Antibody Mutations Against a PilZ Domain-Containing Protein

The target is a PilZ domain-containing protein from unclassified Candidatus Aminicenantes.

Target sequence: MKNKNHQSPKRTVRPELTDGFHLPLPMEVEGKDAFGQNFKEKTSLTYISHYGSSFFLKTPVTLGEILRLSIDLPPKLTDNQPLKLILKGEVIFIENSRSQDGGRRVSTKFRSKYIIAPEKD

Starting antibody Fv, numbered sequentially along each chain: VH: QVQLVQSGAEMKKPGSSVKVSCKASGGRFNLHEYDWVRQAPGQGLEWMGGILPVLGLKKYAEKFQGRLTITADRATNTAYMELSSLRFEDTAIYYCARLLSGRVTEDDEAYWGQGTLVTVSS VL: DIVMTQSPLSLPVTPGEPASISCRSNQSLLDDDGEQDLNWYLQRPGQSPQVLIYFASDRAPGVPDRFSGSGSGTDFTLKISRVEAEDVGVYYCMQSFEPPFTFGPGTKVDIK

Backbone model:
């Protein structure tokens, strides 16, 4: 049962940075953009923890959207198997400023268990 | 066959630290989360924290934040826990475990180490 | 933190008879993939715990079919259709829905 206050929602905050890592791994993000259109974008992971991740997106998205994340694991650590970390994340933060290549930092809270699997055929 | 083999029992004084090792064999070490669970004498099981070696991701129960450190050595397939500022109530058997299922295709089962008794006494 | 409870805490049994153990959580363990994030473990005297059931109902390899798990949401049950002497020990449920992973207090199954 929800307990509702008659106040504005609190400002969205990044996931906890103290229990994560800044890892520039290649990744692919899929979902619906801010206009309801399907998108798929290759980007780079900037932060990951057990609770969430951050990455840049050029595609505009909205708070609350569920995105599918497919993160390339380092081959050196996977016995040279091309494995991916696959999971879904809910957008909880979108940085107002854009990076020099036009993307915004997006942070997600994980909404699914992760799976480590090879790329699809 | 996965096997988790832990280091031997420790006798420690209050205020000191203990480091327990957990060597994994027979699996893909980097791809699985390794958790630490302790059991005080006559008590139940208490999750302490864990690590996913491939990404170096760590998590700690709030109770242990600040005095528990979990690490993994990918070269030797060994996870470690170190608990500092030991107290009498830290006397327990410390287990390493792969608690979870459904995270890695093909290699998916839970396993527990044999446990390491840590006794904290004057 | 998700609180797990078990009943009964002590369960004296007669070999050959059924046994039933209840586990409850203070919030739903149904994840976004449709799985119940609830495992059962048995700790026999003097041994490490061993997994019996994944995801509320899936027996781990090598676990006899006299063990069965059921339940959903916040209410889960482990049943032993016909208790054998080697089933003595403490049975724990554990939620794997979110960290910190938490165990029930345990149900000690013992021969009368």

Every structure and binding effect here is a computed prediction, not a measurement.

1. Problem: Is a candidate with heavy-chain valine in place of Asn30, lysine in place of Leu57 and glutamine in place of Lys58 predicted to improve on the starting design, the first parent sequence? Solution: No, it is a step backward. Val30 loses the hydrogen bond to the target's Leu77 backbone, Lys57 trades target Ile48 and Ser49 for His50, and Gln58 drops a backbone hydrogen bond to His50. The antibody shifts, pulling heavy-chain Val54 and Leu55 off target Leu73, so lost hydrophobic packing may contribute.

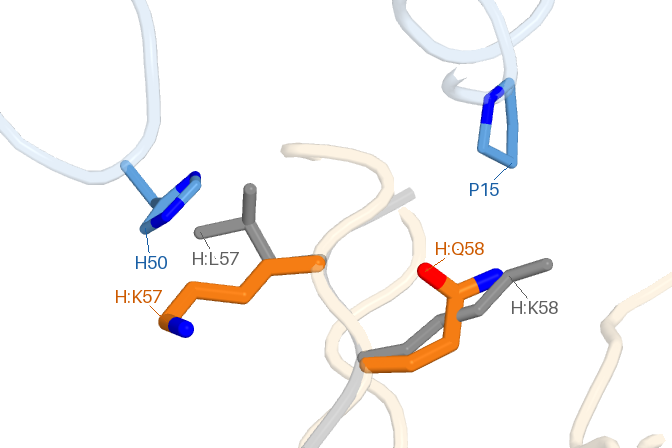
Heavy-chain Lys57 and Gln58 with target Pro15 and His50, the old binder overlaid on the new pose; old side chains are gray, new ones orange and target residues blue. These views use one predicted model apiece and draw its polar contacts as dashes; the text counts only contacts that most of the models share.

2. Problem: Do arginine in place of heavy-chain Leu55, serine in place of light-chain Asp32 and phenylalanine in place of light-chain Asp33 weaken predicted binding? Solution: Yes, greatly. Leu55 previously lay against target Leu73, and Asp32 formed a salt bridge with target Arg111. A charge beside Leu73 could be costly, but the candidate cannot be placed reliably, so its contacts offer no explanation.

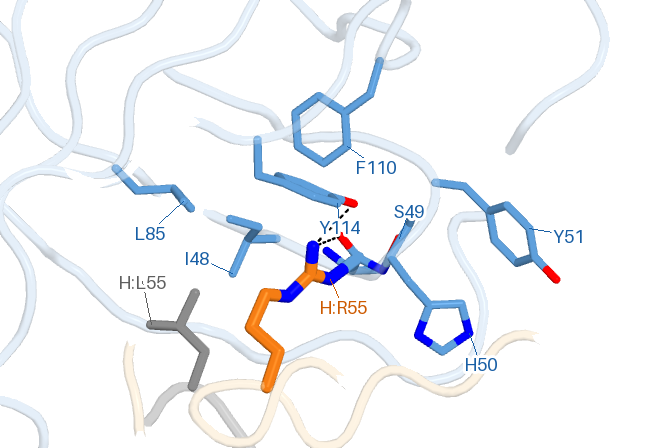
Heavy-chain arginine in place of Leu55, with target residues including Ile48, Leu85 and Tyr114.

3. Problem: In which direction does tyrosine in place of heavy-chain Thr105, in CDR-H3, push predicted binding? Solution: Upward. Tyrosine keeps threonine's backbone hydrogen bond with target Ile116 and its contact with Ala117, while also reaching Leu83 and Pro118 and hydrogen bonding to Gln81. A broad ring with a polar tip seems to suit this mixed surface. The candidate becomes the parent sequence.

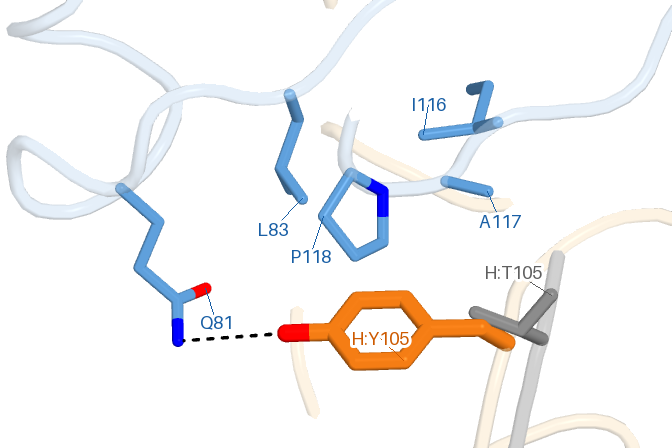
Heavy-chain tyrosine in place of Thr105, with target Gln81, Leu83 and Ile116 to Pro118.

4. Problem: What is the expected outcome of phenylalanine in place of heavy-chain Leu31, tyrosine in place of light-chain Asp33 and proline in place of light-chain Asp37? Solution: Probably much diminished binding. Phe31 adds target Thr78 to its Leu83 contact, and Tyr33 settles against target Ser112 and Ile115. However, target Lys113 loses its salt bridges with light-chain Asp31 and Asp37. Those losses may matter, as may proline's backbone constraint.

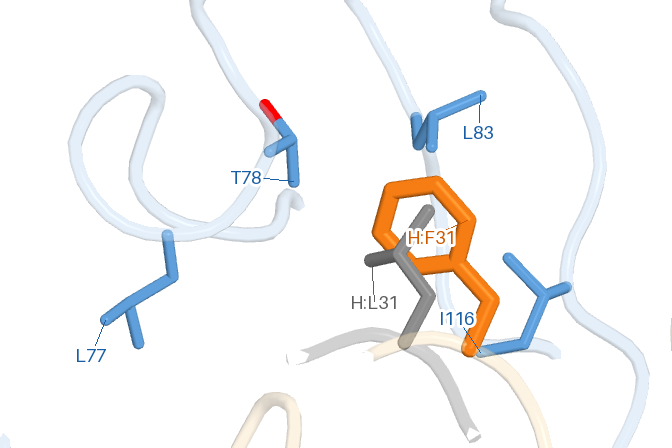
Heavy-chain phenylalanine in place of Leu31, with target Leu77, Thr78, Leu83 and Ile116.

5. Problem: Is serine in place of heavy-chain Lys59 predicted to be an improvement? Solution: No, it is roughly equal, and the parent sequence stands. Both residues rest against target His50. As the antibody shifts, heavy-chain Glu33 moves its hydrogen bond from target Tyr114 to His50. Lysine's length and charge appear dispensable here.

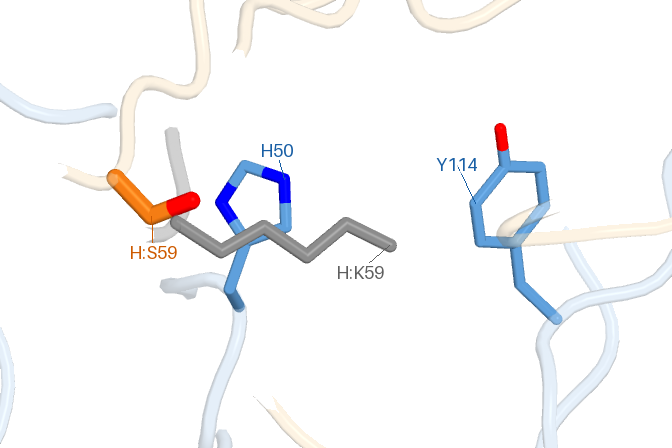
Heavy-chain serine in place of Lys59, with target His50 and Tyr114.

6. Problem: Do heavy-chain serine in place of Val54, methionine in place of Leu55 and tyrosine in place of Val104 make the modelled binder less effective? Solution: Yes, far less. Met55 extends beyond target Leu73 to Leu25, Ile48 and Leu85, and Tyr104 gains target Ile115, Ala117 and Pro118. But Ser54 gives up valine's packing on target Leu73 and Leu77, and the pose moves, breaking heavy-chain Asn30's hydrogen bond. The new contacts apparently cannot offset the disruption.

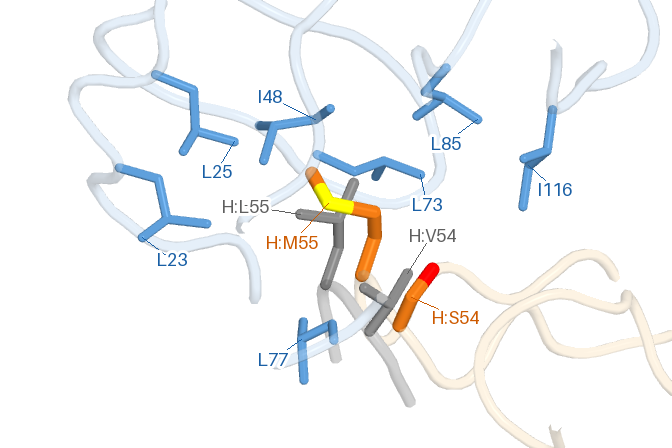
Heavy-chain Ser54 and Met55, with target residues including Leu25, Leu73, Leu77 and Leu85.

7. Problem: Which way does arginine in place of heavy-chain Tyr105 move predicted binding? Solution: Downward. Arginine retains only target Pro118, losing the packing on Leu83 and Ala117 and the hydrogen bonds to Gln81 and the Ile116 backbone. A flexible, charged side chain seems a poor substitute for the ring.

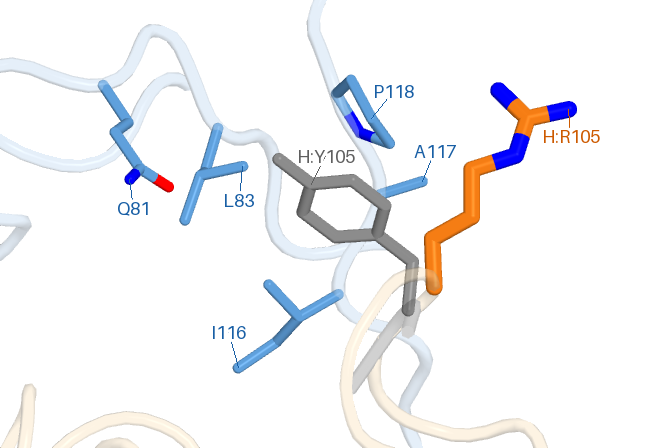
Heavy-chain arginine in place of Tyr105, with target Gln81, Leu83 and Ile116 to Pro118.

8. Problem: What outcome is expected from aspartate in place of heavy-chain Gly56, threonine in place of heavy-chain Lys58 and valine in place of light-chain Asp32? Solution: Probably improved binding. In a shifted pose, Val32 exchanges the aspartate's salt bridge, by now with target Lys88, for packing on Arg111 and Ser112. Asp56 only grazes target Leu17 and Asp19, while Thr58 leaves target Glu16 and brushes His50. These contacts do not clearly explain the gain or single out a mutation. All three enter the parent sequence.

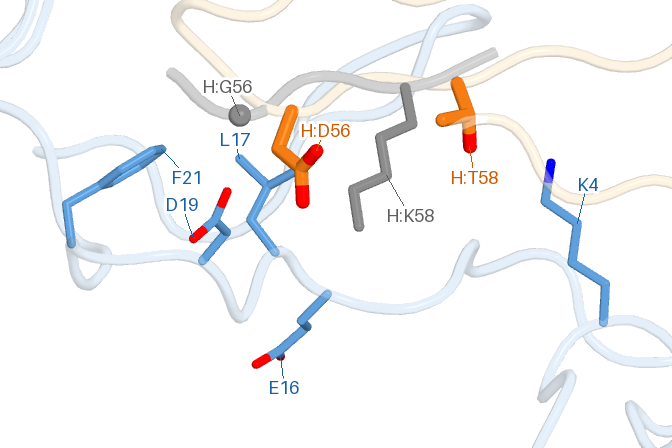
Heavy-chain Asp56 and Thr58, with target residues including Glu16, Leu17, Asp19 and Phe21.

9. Problem: Is threonine in place of heavy-chain Leu31, in CDR-H1, predicted to beat the parent sequence? Solution: No, it is a step backward. Leucine contacts target Leu83, whereas the shorter, more polar threonine meets Ile116. The antibody moves, and heavy-chain Tyr105 loses target Gln81 and Ala117, suggesting that Leu31 helps seat CDR-H3 as well.

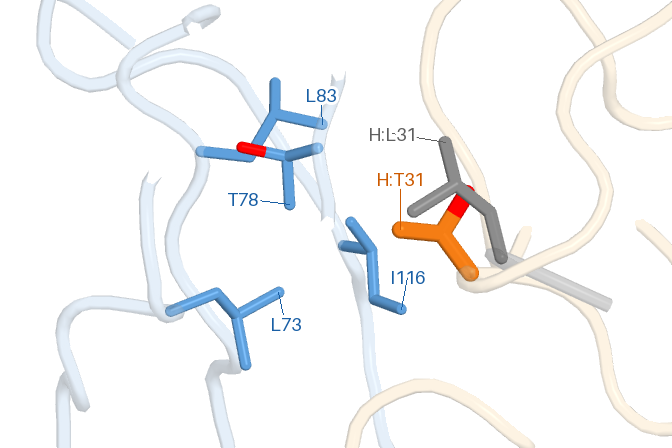
Heavy-chain threonine in place of Leu31, with target Leu73, Thr78, Leu83 and Ile116.

10. Problem: Do aspartate in place of heavy-chain Glu106, asparagine in place of light-chain Asp31 and leucine in place of light-chain Asp37 reduce predicted binding? Solution: No, the candidate is about equally effective and is not kept. Position 106 stays off the target, Asn31 makes only glancing contact, and Leu37 meets target Lys113. Neither light-chain aspartate still forms a salt bridge in the parent sequence, which may be why both can go.

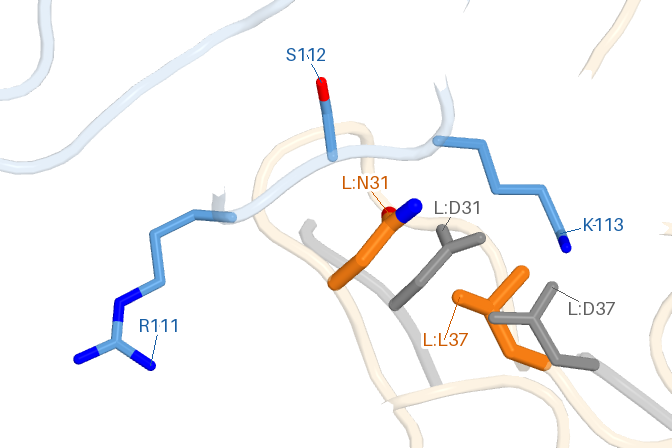
Light-chain Asn31 and Leu37, with target Arg111, Ser112 and Lys113.

11. Problem: In which direction does serine in place of heavy-chain Ala110 push predicted binding? Solution: Nowhere; it stays about level. Neither residue has lasting contact with the target, so the added hydroxyl presumably has little to offer. The parent sequence remains.

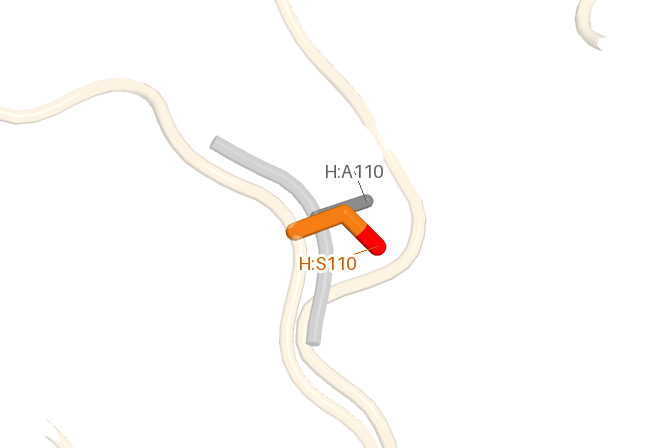
Heavy-chain serine in place of Ala110, with no target residue near enough to draw.

12. Problem: What is the expected outcome of leucine in place of light-chain Asp37 on its own? Solution: Probably unchanged binding. Neither side chain engages the target consistently, although light-chain Val32 picks up target Lys88 and a backbone hydrogen bond with Arg111. The charge appears unnecessary in this parent sequence, which is retained.

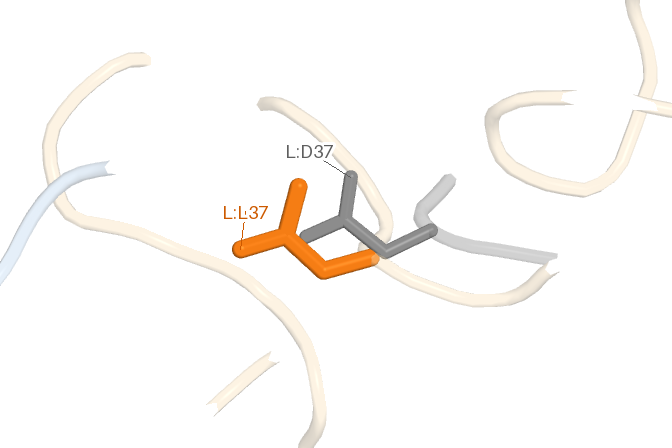
Light-chain leucine in place of Asp37, with no target residue within drawing range.

13. Problem: Are heavy-chain leucine in place of Asn30, phenylalanine in place of Leu55 and asparagine in place of Arg103 predicted to be an improvement? Solution: No, they are a large step backward. Phe55 adds target Leu25, Ile48 and Leu85 to Phe21 and Leu73, but the pose changes. Leu30 touches target Leu77 without asparagine's hydrogen bond, and Asn103 loses target Lys113, Tyr114 and the backbone bond with Ile116. The lost anchors plausibly outweigh the extra hydrophobic contact.

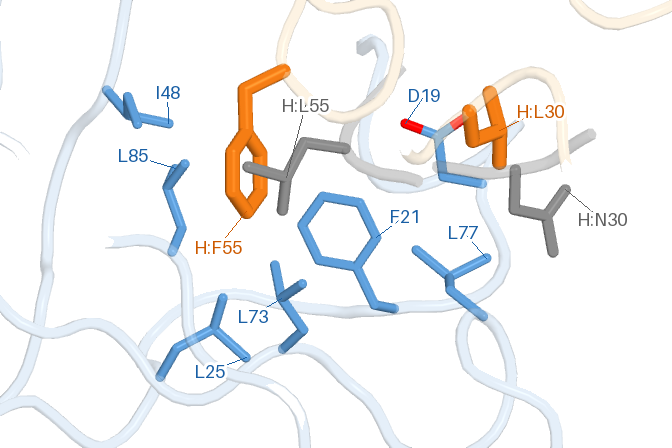
Heavy-chain Leu30 and Phe55, with target residues including Phe21, Leu25, Leu73 and Leu77.

14. Problem: Do lysine in place of heavy-chain Arg103, leucine in place of heavy-chain Tyr105 and leucine in place of light-chain Glu35 weaken modelled binding? Solution: Yes, greatly. Lys103 comes away from the target despite keeping its charge, Leu105 only packs against target Ile116, and Leu35 loses a faint contact with target Lys113. The pose shifts and both positions 103 and 105 lose their backbone bonds with Ile116, a likely source of the decline.

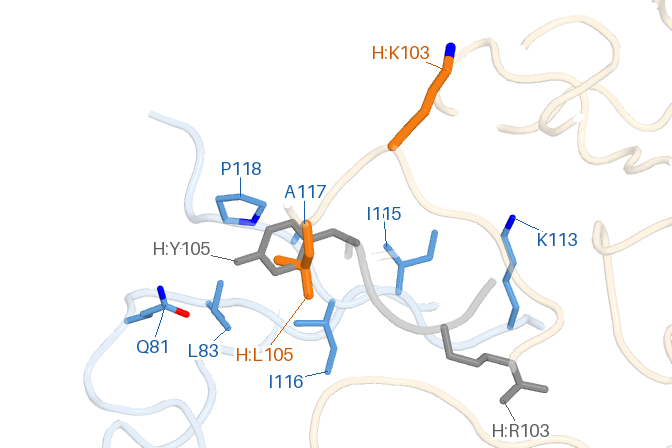
Heavy-chain Lys103 and Leu105, with target residues including Gln81, Lys113, Ile116 and Pro118.

15. Problem: Which way do phenylalanine in place of heavy-chain Leu52, tyrosine in place of heavy-chain Arg103 and glycine in place of light-chain Asp31 push predicted binding? Solution: Downward, so the parent sequence stays. Phe52 adds target Leu85 and Ile116 to Tyr114, and Gly31 gives up a marginal contact with target Lys113. Tyr103 loses target Tyr114 but keeps Lys113 and the Ile116 backbone bond. That surviving bond may explain why the drop is milder than with asparagine or lysine, though the accompanying mutations differ.

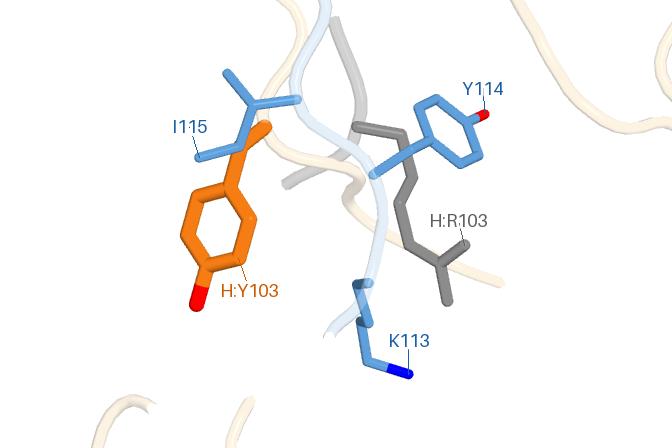
Heavy-chain tyrosine in place of Arg103, with target Lys113, Tyr114 and Ile115.

The best design comes from candidate 8, carries heavy-chain Asp56, Thr58 and Tyr105 with light-chain Val32, and is predicted to bind better than the starting antibody.

Final sequence: VH: QVQLVQSGAEMKKPGSSVKVSCKASGGRFNLHEYDWVRQAPGQGLEWMGGILPVLDLTKYAEKFQGRLTITADRATNTAYMELSSLRFEDTAIYYCARLLSGRVYEDDEAYWGQGTLVTVSS VL: DIVMTQSPLSLPVTPGEPASISCRSNQSLLDVDGEQDLNWYLQRPGQSPQVLIYFASDRAPGVPDRFSGSGSGTDFTLKISRVEAEDVGVYYCMQSFEPPFTFGPGTKVDIK

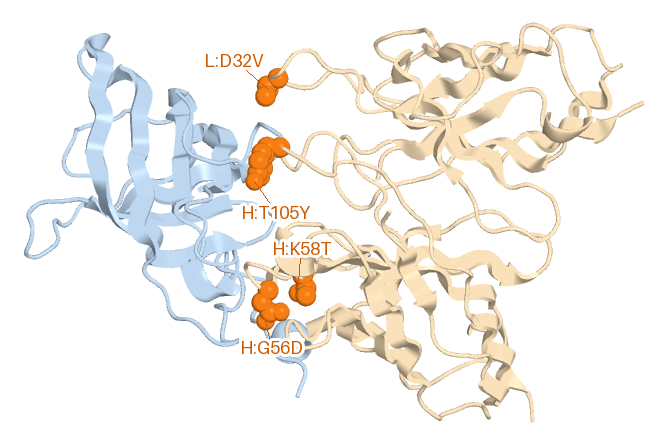
The final complex, with the target pale blue, the binder pale orange and side chains that differ from the start as orange spheres.

The predictions favor an interface carried mainly by the heavy chain, with Arg103 and Tyr105 pairing backbone to backbone with target Ile116. Single mutations support tyrosine at heavy-chain 105, spanning target Gln81, Leu83, Ala117 and Pro118, and leucine at heavy-chain 31, against Leu83. Evidence from combined mutations also favors keeping heavy-chain Arg103, Asn30 for its hydrogen bond to target Leu77, and medium aliphatic side chains at 52, 54, 55 and 57 against target Tyr114, Leu77, Leu73 and Ile48. At the light-chain edge, Val32 meets target Arg111 and Ser112, and Asp33 forms a salt bridge with target Lys88.

Heavy-chain 59 and 110 and light-chain 37 tolerate some change in the predictions, without benefit. The changes to avoid are arginine at heavy-chain 105, threonine at heavy-chain 31, and combinations that put charged or polar residues on the hydrophobic patch or gain packing at the cost of the bonds to target Leu77 and Ile116.